Designing a nanobody against very short patch repair endonuclease

The nanobody covers one face of a helix, the neighbouring strand and nearby loops on very short patch repair endonuclease, a DNA repair enzyme from Pseudomonadota. Every structure and every verdict on binding here comes from computation, not from experiment.

Target sequence: MDVVDAATRSRMMSGIRSANTKPEMIVRRYLHARGFRYRLHVRALPGSPDLVLPKYKVAVFVHGCFWHRHEGCRYATTPASNADRWKLKFDSNTARDARNASMLTAAGWRIIVVWECELKRDPEERLGSLVCEIVSRNGGNSLQSSEYQIQTYC

Starting nanobody: EVQLVESGGGLVQPGGSLRLSCAASGFDISEYANSWVRQAPGKGLEWIGTILVDGSTYYNPSLKSLVTISRDNSKNTLYLQMNSLRAEDTATYYCAAHKLIYYGSIYYAEGYWGQGTTVTVSS

The two are predicted to dock like this:
Amino acid sequence: MDVVDAATRSRMMSGIRSANTKPEMIVRRYLHARGFRYRLHVRALPGSPDLVLPKYKVAVFVHGCFWHRHEGCRYATTPASNADRWKLKFDSNTARDARNASMLTAAGWRIIVVWECELKRDPEERLGSLVCEIVSRNGGNSLQSSEYQIQTYC
Amino acid sequence: EVQLVESGGGLVQPGGSLRLSCAASGFDISEYANSWVRQAPGKGLEWIGTILVDGSTYYNPSLKSLVTISRDNSKNTLYLQMNSLRAEDTATYYCAAHKLIYYGSIYYAEGYWGQGTTVTVSS
């Protein structure tokens, strides 16, 4: 199950002119191009979400599947060597993710997770659905031209 | 009727302590994660801390030395102990009983929220 490195390298190489583009940058650019306002590094928020959209009370996390244990995902493998130590590290990561999610939702935030494998497989589909997830609670509150464009995608 | 009712707010001098209560009725608070959240005048909501179903507690790092959350399941009540209070702790304090739902790549909370109790820290 070591196809992750090859798939990751292939995707990076296909984006040479956007070299060193992190999955977070892919999401940020997509949302920016569609008129979304977002903030980075809001230090009062648990987990330091990759993007925060206050208008929608949405926090977005872009998760690597291996480290954040994407259920059912081929990239969420456990190395055979030192499996017990890896399990402890994975359990620590997932507990922290759940804790951060619980704290954010307690403060009234909606949390959307974008898995890196989704961006590898079909970025246009995932980013389109992300837009729909962001705006689903705000129908009727802010009928701007950018929101009109968003409804078209959904 | 399902309710969460905060009480114990009021005026307190700087440096003082205060214990807030959040009484649940119509449901079992121990089946939920429970949180305290506050809102200072003109500000957004600020998370204070959460006690999970298993009893483990987590706090906003900026507040962790000043606050303690506890739950008494036999009284169906959540508590917030606040110490060394400062003027910036003036706020409306809310409790919540919530479950984390993960569906379709989204986490959100379902549950109950109180209407708040006001704490004023002033000389």

Residues are numbered sequentially along each chain, not by an antibody scheme. Each step makes its swaps in the nanobody that is the running best and is compared with it.

Problem: What does S105L, a larger and greasier side chain in CDR3, do?

Solution: It gives a predicted loss. Serine makes a backbone hydrogen bond with the target's strand at V113. Leucine could in principle keep that bond, but the variant cannot be placed reliably, so the cause is unclear.

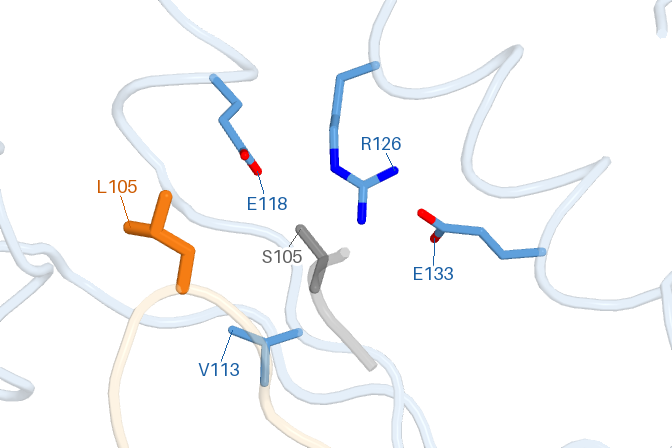
S105L is overlaid on the earlier pose, with the old side chain gray, the new one orange and target V113, E118, R126 and E133 blue. Throughout, dashed lines are the polar contacts of just the one model drawn; some don't hold up in repeat predictions, and the text doesn't count them.

Problem: How does S105P fare at the same site?

Solution: It scores below the starting design. No dependable pose emerges. Proline restricts the backbone, which may hinder pairing with target V113 in this version of the nanobody.

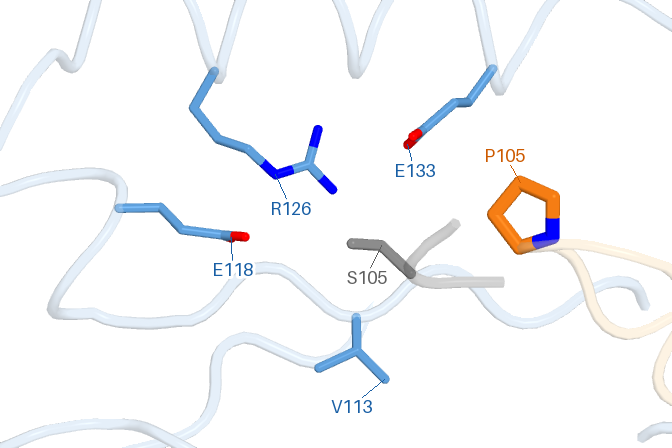
S105P is overlaid on the earlier pose near target V113, E118, R126 and E133.

Problem: What if CDR3 takes two tyrosines, L100Y and S105Y?

Solution: Predicted affinity is lower. Binder L100 lies against helix residues A101 and T105 of the target, while S105 pairs with the strand. With bulky rings at both sites the pose is uncertain, and neither swap can be blamed alone.

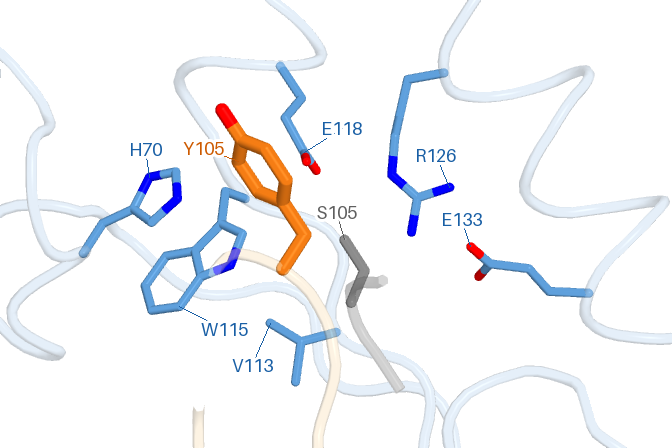
S105Y is shown with target residues including V113, W115 and E118.

Problem: How do T50M in CDR2 and Y107D in CDR3 perform together?

Solution: They are predicted to weaken binding. Binder T50 only grazes the helix, but Y107 rests against target A101, I111 and V113 and pairs with the I111 backbone. Aspartate plausibly suits that nonpolar patch poorly, though the paired swaps and an unreliable pose leave this open.

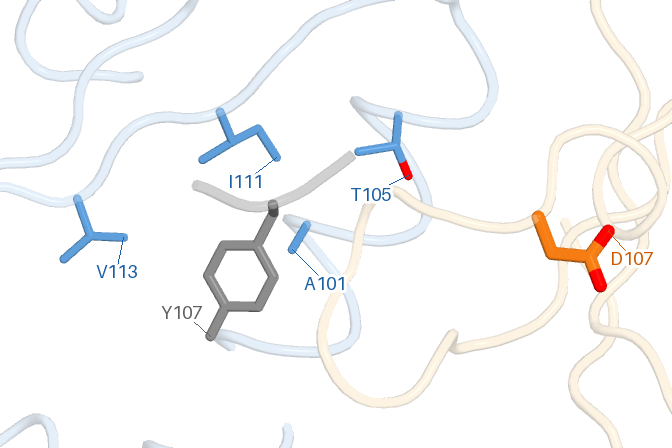
Y107D is overlaid on the earlier pose beside target A101, T105, I111 and V113.

Problem: What follows from shrinking a CDR3 side chain with L100S?

Solution: The swap is predicted to be damaging. Leucine contacts target A101 and T105, and a small polar serine probably cannot cover that part of the helix. The variant has no settled pose to confirm this.

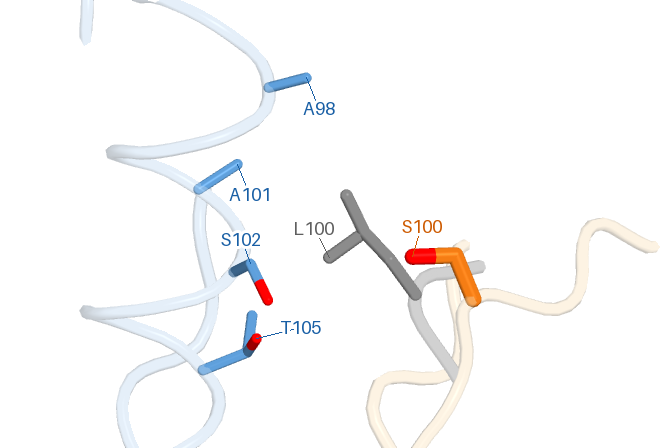
L100S is overlaid on the earlier pose by target A98, A101, S102 and T105.

Problem: What does L52I, which moves a branch point in CDR2, change?

Solution: Predicted affinity is lower, so the starting design remains the running best. Leucine just brushes target S102. That slight contact does not explain the loss, and the isoleucine variant's placement is uncertain.

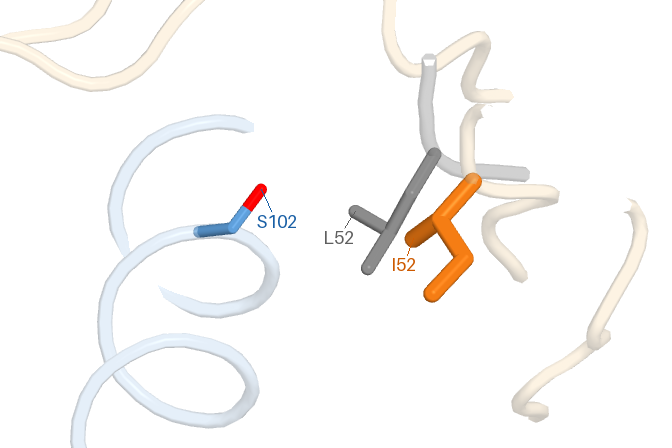
L52I is shown beside target S102.

Problem: What comes of pairing L52F in CDR2 with A109L in CDR3?

Solution: The pair brings a predicted gain, and both swaps are carried forward. Binder F52 spreads across target R99, S102 and M103, a broad surface suited to a flat ring. L109 keeps alanine's contact with target T105 and adds A106. Elsewhere, binder Y102 reaches target V113, while binder L100 leaves T105. This step alone cannot divide the credit.

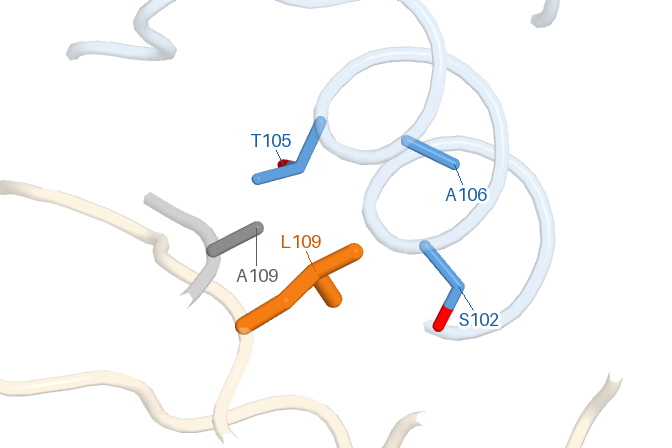
A109L is shown with target S102, T105 and A106.

Problem: How does F52I compare with the new running best?

Solution: It scores far below. Phenylalanine's spread over target R99, S102 and M103 gives way to an unreliable pose. Isoleucine, shorter and branched near the backbone, probably cannot span the same surface.

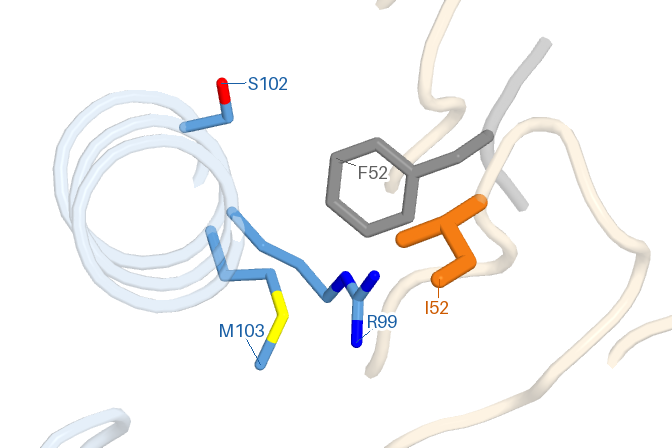
F52I is shown against target R99, S102 and M103.

Problem: What does S105P do in this altered nanobody?

Solution: It is predicted to be tolerated, scoring about the same, and is not kept. Proline retains the backbone bond to target V113 and adds contacts with I112, R126 and E133, while binder W113 meets target N141. The extra contacts bring no clear benefit, and the contrast with the earlier proline step suggests that its cost depends on the rest of the binder.

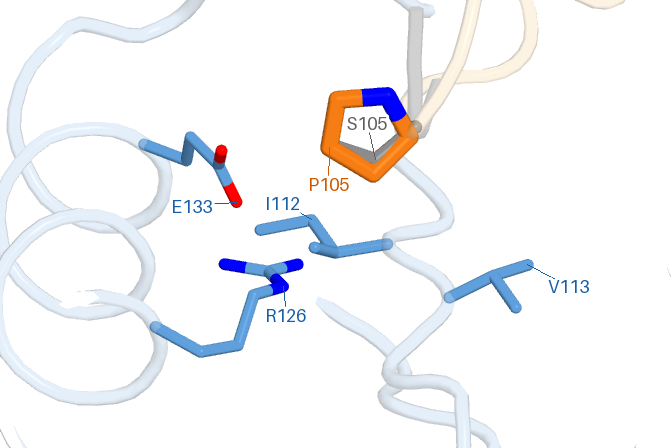
S105P is shown among target I112, V113, R126 and E133.

Problem: What is the effect of I106H, a polar ring in CDR3?

Solution: It is predicted to strengthen binding and joins the running best. By this stage isoleucine only skims target I111 and I112. Histidine sits against target I112 and E133 and hydrogen-bonds to E133, so it seems to suit a spot where nonpolar surface meets an acidic group.

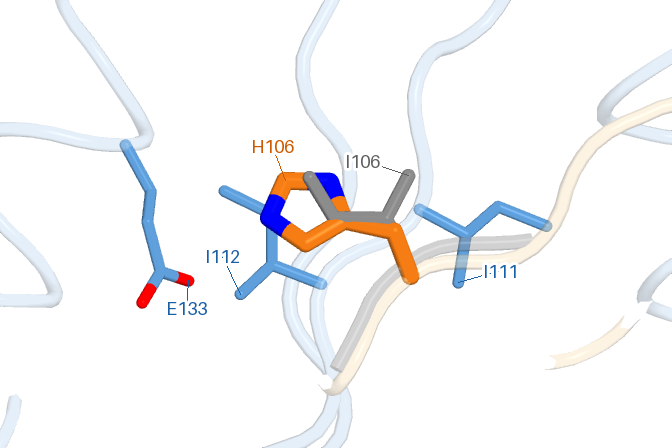
I106H is shown with target I111, I112 and E133.

Problem: How does Y107I, one position further along CDR3, turn out?

Solution: The result is a predicted loss. Isoleucine preserves the contacts with target A101 and I111 and the backbone bond, but misses V113. Binder Y102 also loses its contact with V113 and its hydrogen bond to target W115, and binder H106 loses its bond to E133. New contacts, from binder L45 to target L143 and binder H98 and L100 to target S102, do not compensate. Tyrosine may help organize the whole loop.

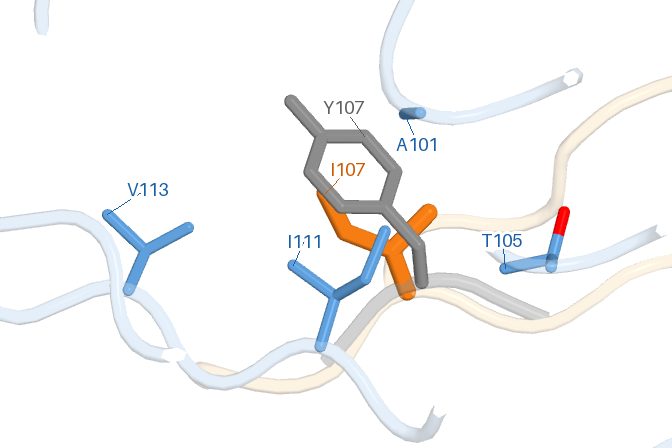
Y107I is shown with target A101, T105, I111 and V113.

Problem: What happens with Y58L in CDR2?

Solution: Predicted affinity is far lower. Tyrosine lies against target R99 and M103 and hydrogen-bonds to R99. Leucine has neither ring nor hydroxyl, which may be why no trustworthy pose is found.

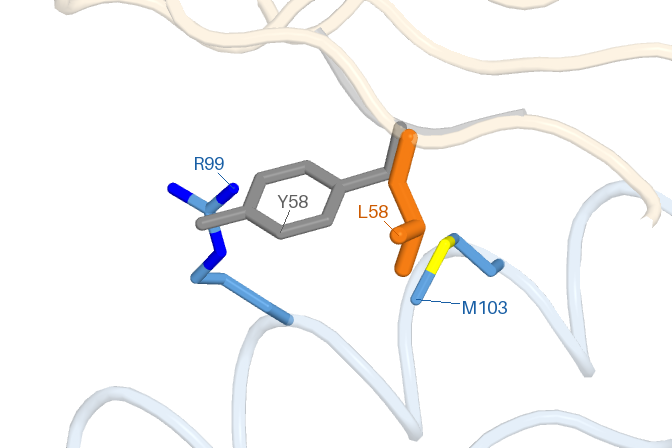
Y58L is shown beside target R99 and M103.

Problem: What does enlarging a CDR2 ring with F52W do?

Solution: It causes a large predicted loss and leaves the pose uncertain. Tryptophan may be too bulky for phenylalanine's place on target R99, S102 and M103. Together with the isoleucine results, this suggests that shape matters more here than greasiness.

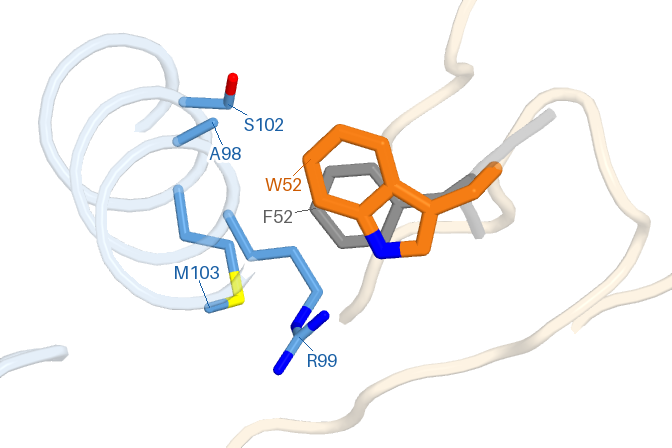
F52W is shown with target A98, R99, S102 and M103.

Problem: How do S35N in CDR1 and L109I in CDR3 fare as a pair?

Solution: They score far below the running best. Binder S35 lightly touches target A106, and L109 contacts T105 and A106. Either swap could crowd this end of the helix, but no reliable pose or single swap separates their effects.

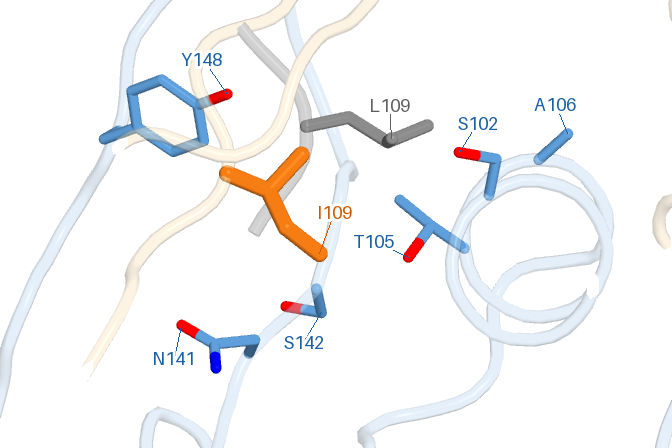
L109I is shown with target residues including S102, T105 and A106.

Problem: What does the branched side chain of S105V do in CDR3?

Solution: It is predicted to weaken binding greatly. The backbone bond to target V113 survives, but neighbouring binder H106 loses contact with target I112. Valine may nudge the loop, although this modest change hardly explains so large a drop.

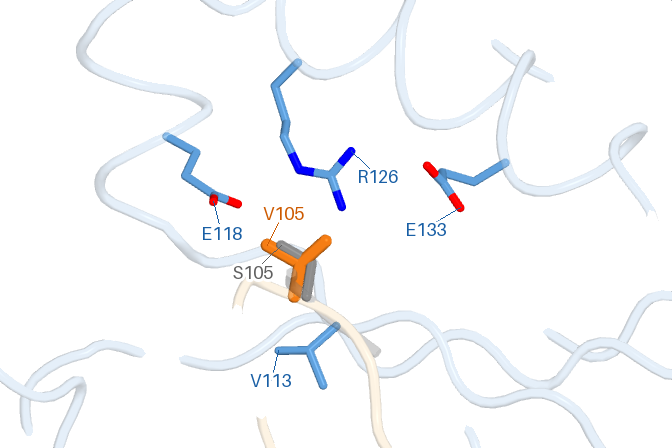
S105V is shown near target V113, E118, R126 and E133.

Problem: What is the outcome of Y107L in CDR3?

Solution: Predicted affinity is much lower, and the variant cannot be placed with confidence. Tyrosine bridges target A101, I111 and V113. As with isoleucine, an aliphatic side chain seems a poor substitute for that ring.

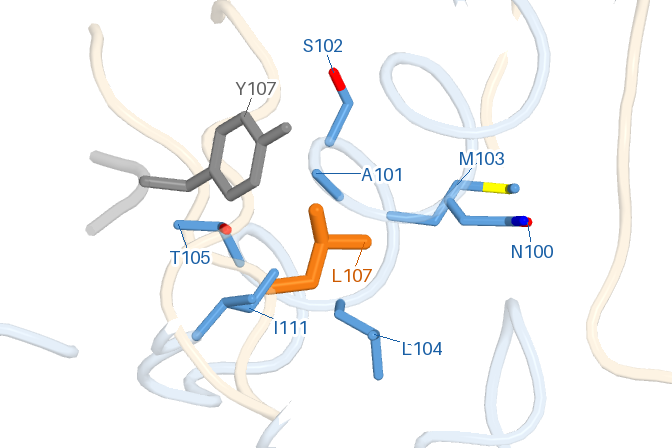
Y107L is overlaid on the earlier pose with target residues including A101, T105 and I111.

Problem: How does Y58W, another aromatic in CDR2, compare?

Solution: It scores below the running best. The pose shifts, and tryptophan contacts target P46 and M103, giving up tyrosine's hold on R99. Binder W47 moves from P46 and M103 to target A106, suggesting that the larger ring displaces it. Target R99 gains a salt bridge with binder D54 and a hydrogen bond with binder S56, evidently not enough to compensate.

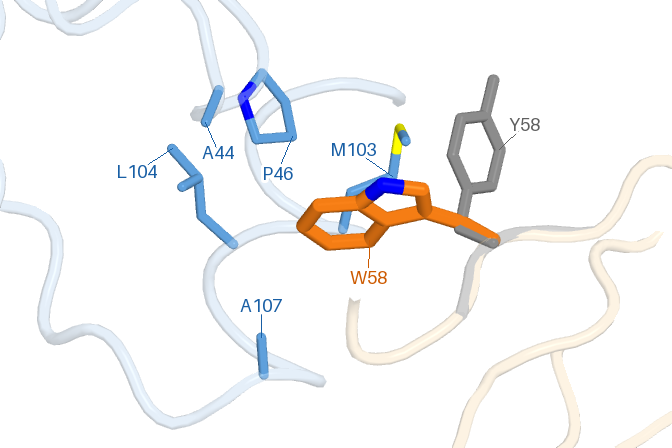
Y58W is shown with the old binder overlaid on the new pose, near target A44, P46, M103, L104 and A107.

Problem: What does L109A, restoring the original CDR3 residue, do?

Solution: It is predicted to be advantageous and is kept. Alanine still touches target T105 but gives up A106, which binder W113 now contacts, while binder H98 gains target S102. The smaller side chain may let its neighbours settle onto the helix. This suggests that L52F drove the earlier paired gain, although position 106 has changed since.

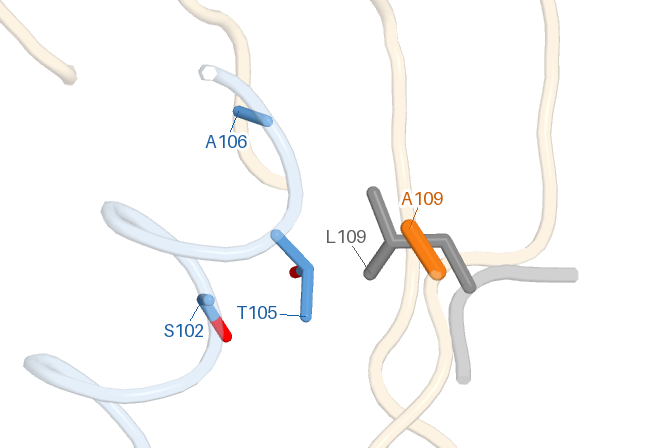
L109A is shown with target S102, T105 and A106.

The best design overall carries L52F and I106H, and its predicted affinity is far higher than that of the start.

Final nanobody: EVQLVESGGGLVQPGGSLRLSCAASGFDISEYANSWVRQAPGKGLEWIGTIFVDGSTYYNPSLKSLVTISRDNSKNTLYLQMNSLRAEDTATYYCAAHKLIYYGSHYYAEGYWGQGTTVTVSS

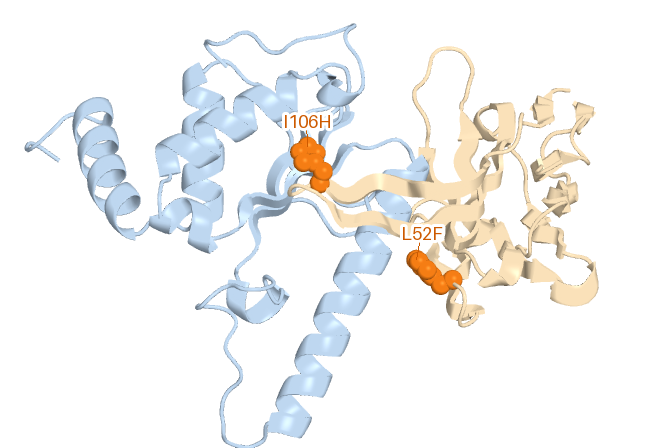
The final complex shows the target in pale blue and the binder in pale orange, with the L52F and I106H side chains as orange spheres.

On the target's helix, the predictions favor aromatic rings of a particular size. Binder F52 covers R99, S102 and M103, while binder Y58 contacts R99 and M103 and hydrogen-bonds to R99. Tryptophan and the aliphatic residues tried in their place score lower at both sites. Further along, they favor a small alanine at binder 109 and leucine over serine at binder 100. Framework residues V37, L45, W47 and W113 add modelled contacts but are never varied.

Along the target's strand, the predictions favor backbone pairing from binder 105 and 107, a tyrosine at 107 spanning target A101, I111 and V113, and a histidine at 106 that can hydrogen-bond to target E133, with binder Y102 bonding to target W115 nearby. Serine is the safest choice at binder 105, where proline is tolerated in only one setting. They argue against leucine or valine at 105 and against giving up the ring at 107.